User: What chemical problem does this site on a CBS domain-containing protein pose for a nanobody?

Target sequence: MKVKEIMKQPFVTEKDLSLQEVAKIMSTKDIGSLIFTKNDEIKGIVTDSDLIKHFGSKAKMSQIMAKNVITIAPDENLDGALKLMKKKEIKRLPIIQDGKLVGIITMTDIMANAEELEEDFLLDN

Starting nanobody: DVQLVESGGGLVQPGGSLRLSCAASESSFSLNYMAWYRQGPGEQRELVAVITPRGTTVYADSVKGRFTISRDNAKNMVYLLMSNLRPEDTAVYYCNRLNGGPWGQGTQVTVSS

Co-folded model of the target and the binder:
């Protein structure tokens, strides 16, 4: 099974929001990250951990976001995505095709589709 | 609420073509990743194609090179041009947002000689 088969729409903004605005959006939509994009190209990501680290800051998201975003191609297998998440200690991967953001996959999404995967794969890990 | 109405299905011979349409009533349509799904007899619904707000596309391996997803944001329309159709493409086709939501009734595509 490939990541494109179960990927979700990422939550994005093209506006350089304040961290308070980011926190409100993430809380209201119950999401753990917000991706900053321009013309569908990722410029950075802000996570709930980033918001906690910068609590009370008046900064804009572009000033604190992670700019070296770890991503995956849509044709990659779910096991490859999971191994990359473990290696980099991250819970989500934006999906990039030809420099454009086309989706997102989370560790939770992979685990929710575990019955679509061989149970031996999950138990051996 | 989002209302999605699929149309354009029908009976076609192998090798034929069909164009499916999806009319959306959503005011924020231009911001959504839109997708076509299909469900064959006794099968789970599967992703067929995705189109981003700016028109970047992703296809399932089974349809790559034969199907083309497109959109018209001014008309709140999504399309699926299906070419070189095969019997295994027989399914009910659904349009939705990539993150899901209420499903429409779909449009039946039957590929049979």
């Amino acid at each position: 099974m490939k990541v494109k088969e179960i990927m979700k729409q990422p939550f994005v903004t093209e506006k350089d929001l304040s961290l308070q605005e980011v926190a409100k959006i993430m809380s209201t939509k119950d999401i753990g990250s917000l991706i900053f994009t321009k013309n569908d190209e990722i410029k950075g990501i802000v996570t709930d951990s980033d918001l906690i680290k910068h609590f009370g800051s008046k900064a804009k998201m572009s000033q604190i976001m992670a700019k070296n975003v770890i991503t995956i191609a849509p044709d990659e297998n779910l096991d490859g995505a999971l191994k990359l998440m473990k290696k980099k200690e991250i819970k989500r991967l934006p999906i990039i095709q030809d420099g454009k953001l086309v989706g997102i996959i989370t560790m939770t999404d992979i685990m929710a589709n575990a019955e679509e995967l061989e149970e031996d794969f999950l138990l051996d890990n | 609420d989002v209302q999605l109405v699929e149309s354009g299905g029908g009976l076609v011979q192998p090798g034929g073509s069909l164009r499916l349409s999806c009319a959306a009533s959503e005011s924020s349509f231009s911001l959504n990743y839109m997708a076509w799904y299909r469900q064959g007899p006794g099968e789970q619904r599967e992703l067929v194609a995705v189109i981003t707000p700016r028109g970047t596309t992703v296809y399932a391996d089974s349809v790559k090179g034969r199907f083309t997803i497109s959109r018209d944001n001014a008309k709140n329309m999504v399309y699926l041009l299906m070419s070189n159709l095969r019997p295994e493409d027989t399914a009910v086709y659904y349009c939705n947002r990539l993150n899901g939501g209420p499903w429409g009734q779909g449009t039946q595509v039957t590929v049979s000689s």

Reply: The site mixes exposed backbone, nonpolar patches and charged side chains, so a binder has to cover the greasy parts while giving buried polar groups a partner. Numbering runs sequentially along each chain, without an antibody scheme. The target's M7, K8, Q9 and P10 lie in a loop, and K100, L101 and V102 in a strand, with K2, K4, E14 and D40 around them. Every structure and outcome here is a prediction, with no measured affinity behind it.

User: The binder's L98, in CDR3, rests against the target's M7, K8 and Q9. What does L98F do?

Reply: It brings a predicted loss. The complex cannot be placed reliably, so its contacts are unknown. A flat, rigid ring may fit this loop less well than leucine does.

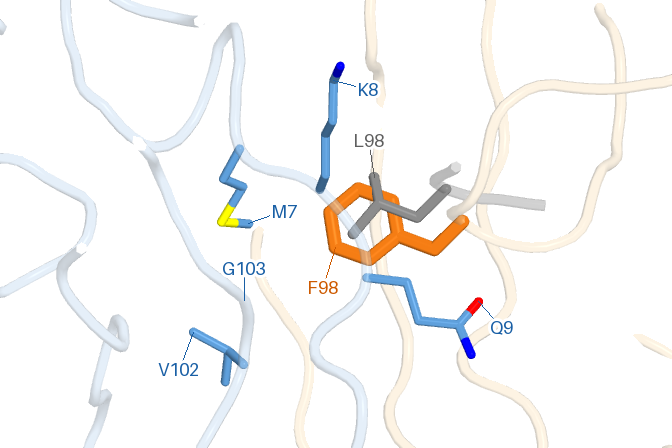
L98F beside the target's M7, K8 and Q9, with the old side chain gray, the new one orange and target residues blue. Throughout, dashed lines are the polar contacts of just the one model drawn; the description keeps to bonds found in a majority of the models.

User: Back on the starting design, Y33 in CDR1 lies against the target's Q9, P10 and V102. Its backbone hydrogen-bonds to Q9, and its side chain to the backbone of L101. What about Y33Q?

Reply: The predicted loss is large, and no dependable binding mode emerges. Glutamine can form hydrogen bonds, but probably cannot replace a ring that covers nonpolar surface while holding a hydroxyl out to the strand.

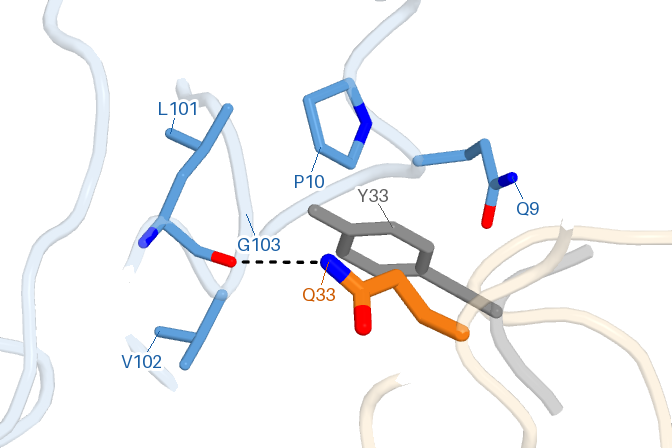
Y33Q with the target's Q9, P10, L101 and V102.

User: N99 in CDR3 contacts the target's K8 and Q9 and hydrogen-bonds to the Q9 backbone. How does N99W fare?

Reply: It suffers a large predicted loss, with the nanobody's position left uncertain. The bulky indole may have no room so close to the target's loop.

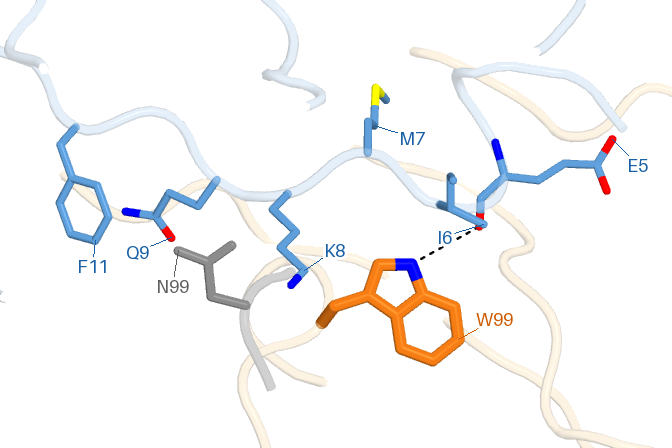
N99W with the target's M7, K8, Q9 and F11.

User: And Y33A, at the tyrosine that spans the target's P10 and V102?

Reply: A large loss is predicted, without a trustworthy structure. Alanine has neither ring nor hydroxyl, so it presumably leaves the nonpolar patch uncovered and the target's L101 backbone without its partner.

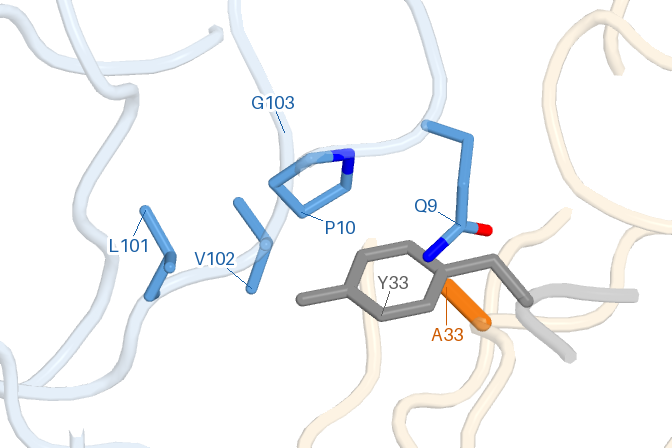
Y33A with the target's P10, L101 and V102.

User: L98I swaps the leucine against the target's M7, K8 and Q9 for its isomer. What happens?

Reply: The result is a large predicted loss, and the docking is too uncertain to read. Isoleucine is similarly hydrophobic but branches closer to the backbone, which suggests that shape matters here.

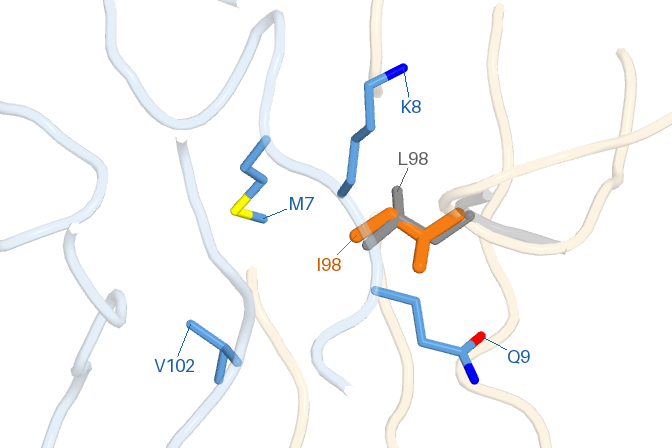
L98I with the target's M7, K8 and Q9.

User: What if L98A shortens that same leucine to a methyl group?

Reply: That gives a predicted loss, again with no reliable arrangement of the chains. Alanine probably falls short of the surface that leucine covers along the target's loop.

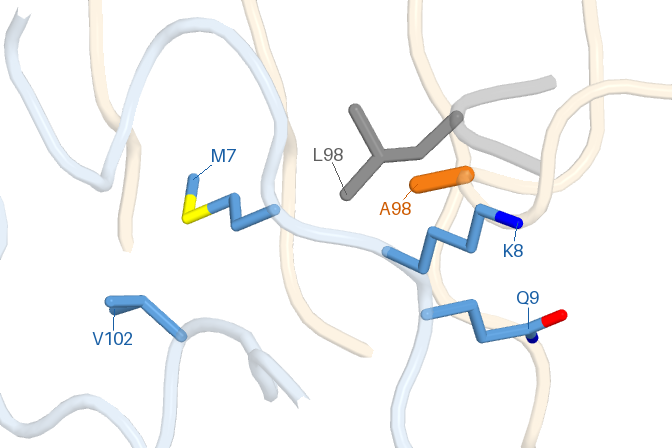
L98A with the target's M7, K8, Q9 and V102.

User: N32 in CDR1 only grazes the target's Q9. What does N32T do?

Reply: It yields a predicted gain and becomes the best design so far. Threonine also just brushes Q9, so the contacts do not explain the difference. An effect on the shape of CDR1, beside the binder's Y33, is possible.

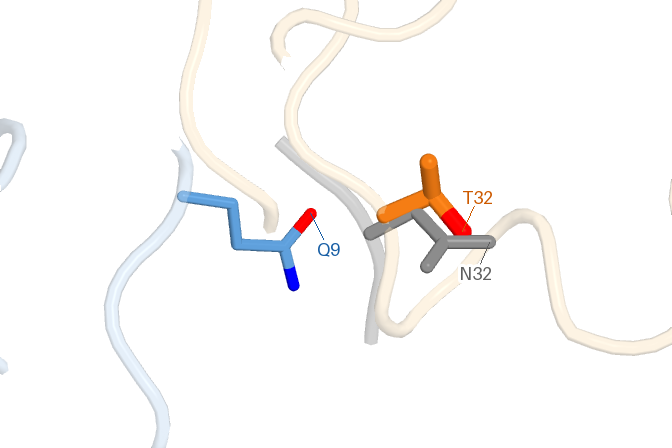
N32T with the target's Q9.

User: With N32T carried forward, L98 sits against the target's M7 and K8. What about L98E?

Reply: The prediction is a loss, with a shifted interface. Glutamate contacts the target's F11 and forms a salt bridge with its K29. The binder's L31 now meets E14, and its Y33 meets V12 and L101. However, Y33 gives up its backbone hydrogen bond to Q9, and the binder's T56 leaves V102. The new charge pair apparently does not repay the disruption.

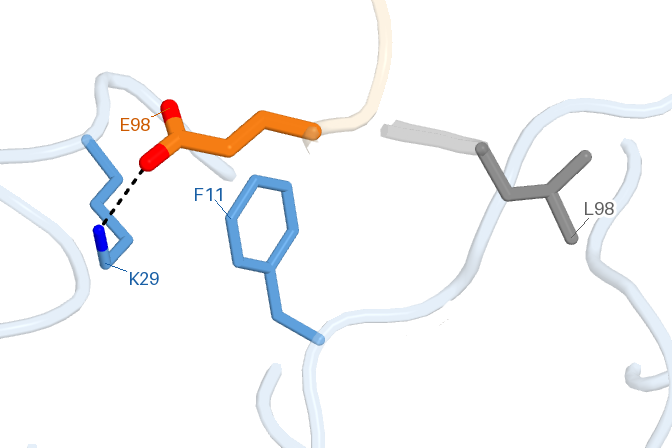
L98E with the target's F11 and K29, the old binder laid onto the new pose.

User: R54 in CDR2 makes a salt bridge with the target's E14 and lies along N39 and D40. How does R54L compare with the N32T design?

Reply: The prediction is essentially unchanged, and arginine stays. Leucine keeps the contact with N39 and D40 but loses the salt bridge. That pair may be worth little, as is common when water competes for both charges.

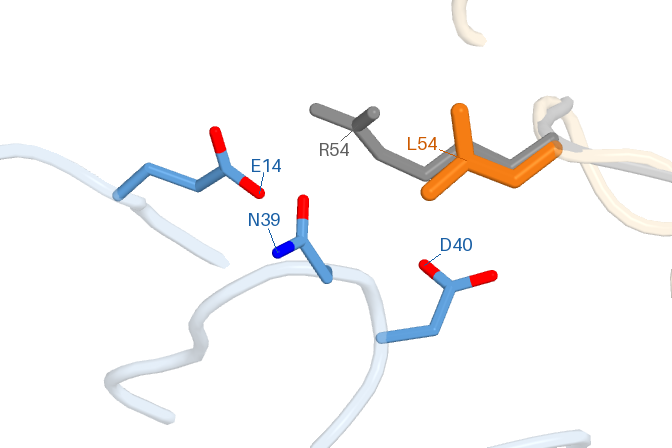
R54L with the target's E14, N39 and D40.

User: In the N32T design, the binder's N99 leans on the target's K8. What does removing its side chain with N99G do?

Reply: A gain is predicted, making N32T/N99G the best design so far. Glycine only skims the target's M7 and K8, and the binder's T56 loses contact with V102, but L98 gains a backbone-to-backbone hydrogen bond with the target's Q9. Glycine's small size and flexibility likely let CDR3 settle against the loop, which would also fit the tryptophan result.

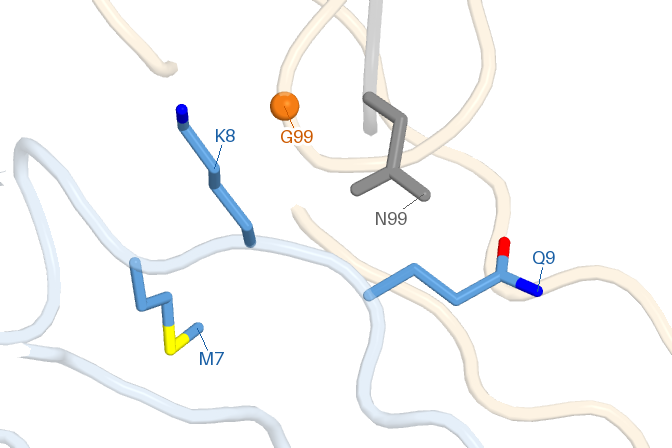
N99G with the target's M7, K8 and Q9.

User: So the binder's L98 now has that backbone bond as well as contact with M7, K8 and Q9. What does L98D do here?

Reply: It causes a large predicted loss, and no credible complex forms in the model. Aspartate branches like leucine, but its charge is probably costly to bury, even near the target's K8.

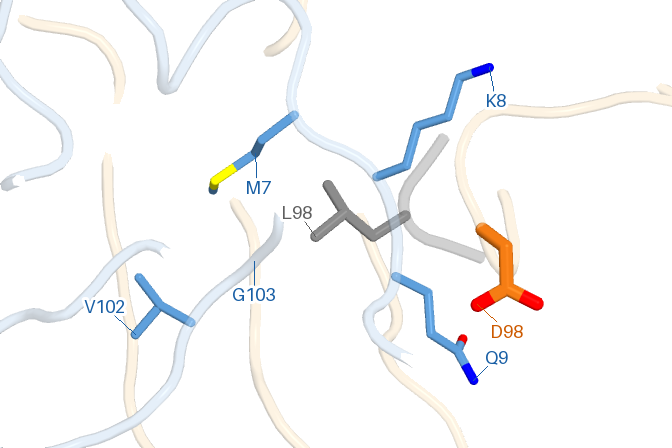
L98D laid onto the earlier design's pose, with the target's M7, K8 and Q9.

User: The binder's T32 makes only glancing contact with the target's Q9. And T32L?

Reply: Neither gain nor loss is predicted, so threonine remains. Leucine touches Q9 just as lightly. Since such different side chains do about equally well, the earlier gain may owe more to removing asparagine than to anything threonine adds.

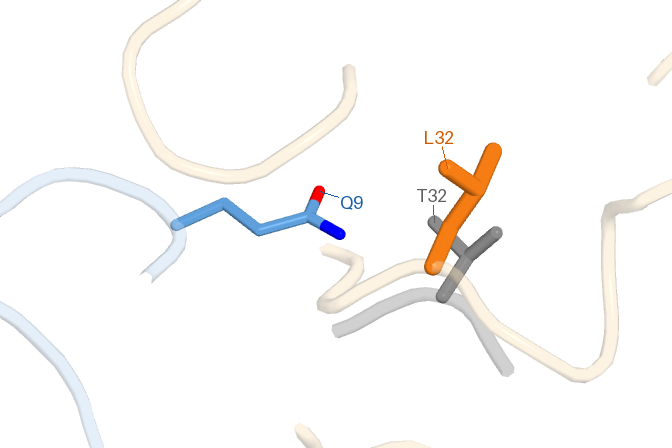
T32L with the target's Q9.

User: G99 of the binder sits lightly by the target's M7 and K8. What comes of G99S?

Reply: Serine brings a predicted loss. It hydrogen-bonds to the target's Q9 backbone, and the binder's T56 regains V102, but the backbone bond between L98 and Q9 disappears. Even a small side chain seems to prevent the fit that glycine allows.

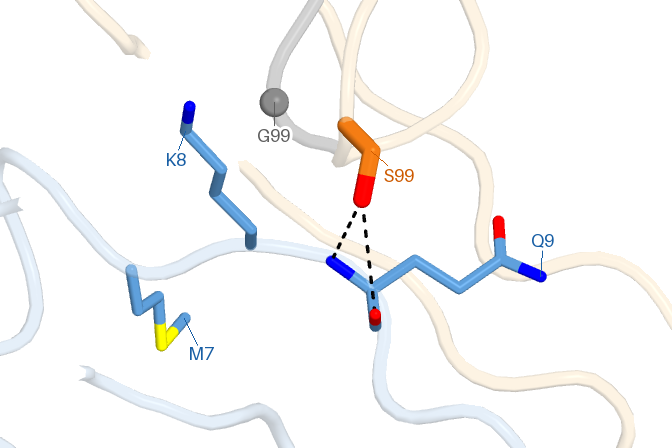
G99S with the target's M7, K8 and Q9.

User: In N32T/N99G, Y33 still contacts the target's Q9, P10 and V102 and bonds to Q9 and L101. How does Y33Q fare in this background?

Reply: Once more there is a large predicted loss, with no well-defined complex. The changes at binder positions 32 and 99 do not appear to make the tyrosine dispensable.

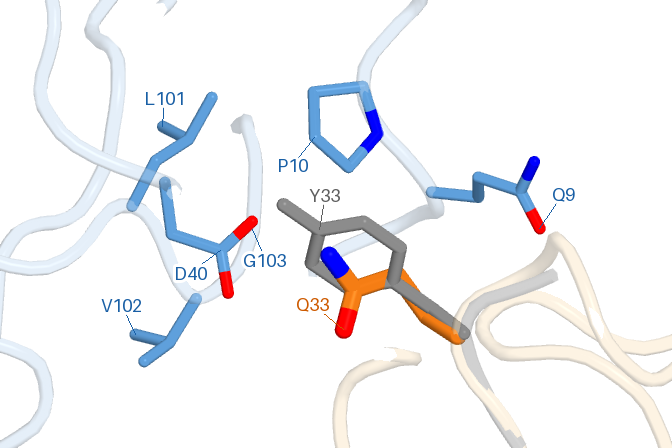
Y33Q laid onto the earlier design's pose, with the target's Q9, P10, L101 and V102.

User: What about Y33R, putting a long, charged side chain where the ring meets the target's P10 and V102?

Reply: This too is a large predicted loss, and the binding mode is unresolved. Arginine offers reach and hydrogen-bond donors, but a flexible cation likely suits this nonpolar patch poorly. Like glutamine and alanine, it lacks both the aromatic ring and its hydroxyl, so their contributions cannot be separated.

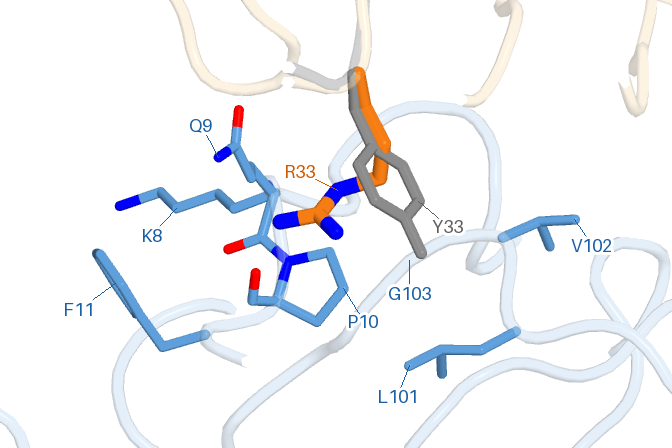
Y33R laid onto the earlier design's pose, with the target's P10, L101 and V102.

User: T57 in CDR2 hydrogen-bonds through its backbone to the target's Q97. What does T57Q do?

Reply: It comes out about level in the predictions, and threonine is kept. The bond to Q97 persists, as one might expect of an interaction that does not use the binder's side chain.

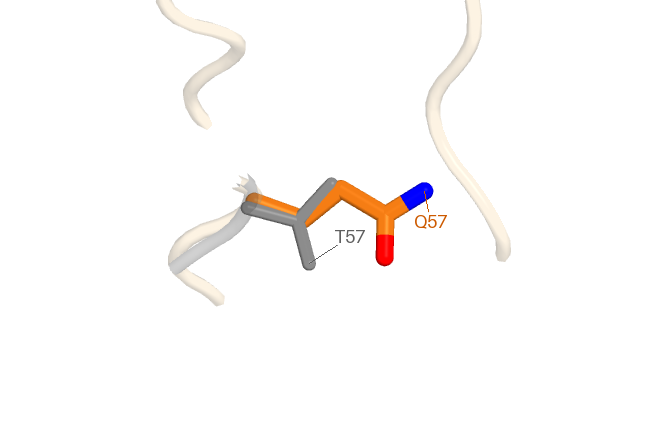
T57Q, with no target residue close enough to be drawn.

User: And G99V, at the glycine that brushes the target's M7 and K8?

Reply: Valine produces a large predicted loss, leaving no convincing placement. Its branched side chain restricts the backbone and takes up space, and either could keep CDR3 off the target's loop.

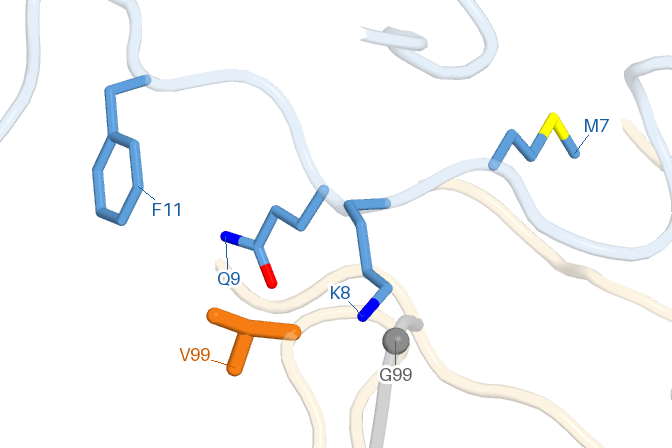
G99V with the target's M7, K8 and Q9.

User: What does L98I do in N32T/N99G, where the leucine lies along the target's M7, K8 and Q9 and pairs with the Q9 backbone?

Reply: The predicted loss is large. Isoleucine keeps those same contacts and the backbone bond, so they do not account for it. Branching next to the backbone may strain the fit, though that is an inference.

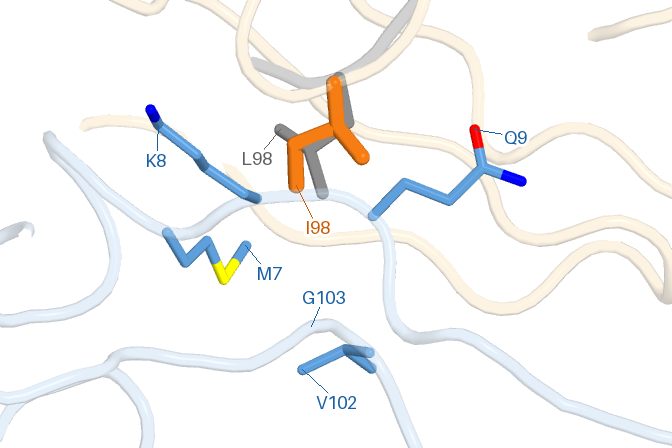
L98I with the target's M7, K8, Q9 and V102.

User: Which design is best overall?

Reply: N32T/N99G, with a large predicted gain over the start and a moderately confident modelled interface.

Final sequence: DVQLVESGGGLVQPGGSLRLSCAASESSFSLTYMAWYRQGPGEQRELVAVITPRGTTVYADSVKGRFTISRDNAKNMVYLLMSNLRPEDTAVYYCNRLGGGPWGQGTQVTVSS

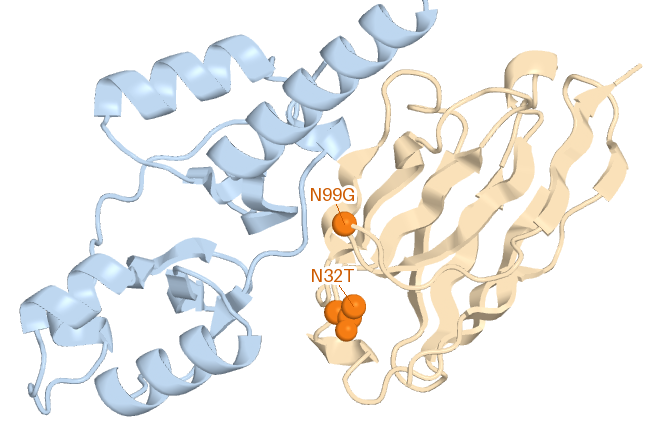
The whole final complex, target pale blue and binder pale orange, with the side chains that differ from the start as orange spheres.

User: What does this target want from a binder?

Reply: The predictions favor close fit and hydrogen bonding along the target's M7 to P10 loop and the strand at L101 and V102. Binder positions 33 and 98 appear to carry the interface. Position 33 wants tyrosine, covering P10 and V102 while bonding to the L101 backbone. Position 98 wants leucine, ideally with glycine at 99 so that its backbone can pair with Q9.

Elsewhere there is more freedom. Threonine or leucine serves at 32, arginine or leucine at 54, and threonine or glutamine at 57. The binder's V50 and V58 cover the target's M7, and its D61 pairs with K2 and K4, but their importance is untested.

The predictions disfavor replacing the tyrosine with a small, polar or charged residue, and adding a side chain at 99. At 98 they argue against acidic, aromatic or shortened side chains, and even against isoleucine.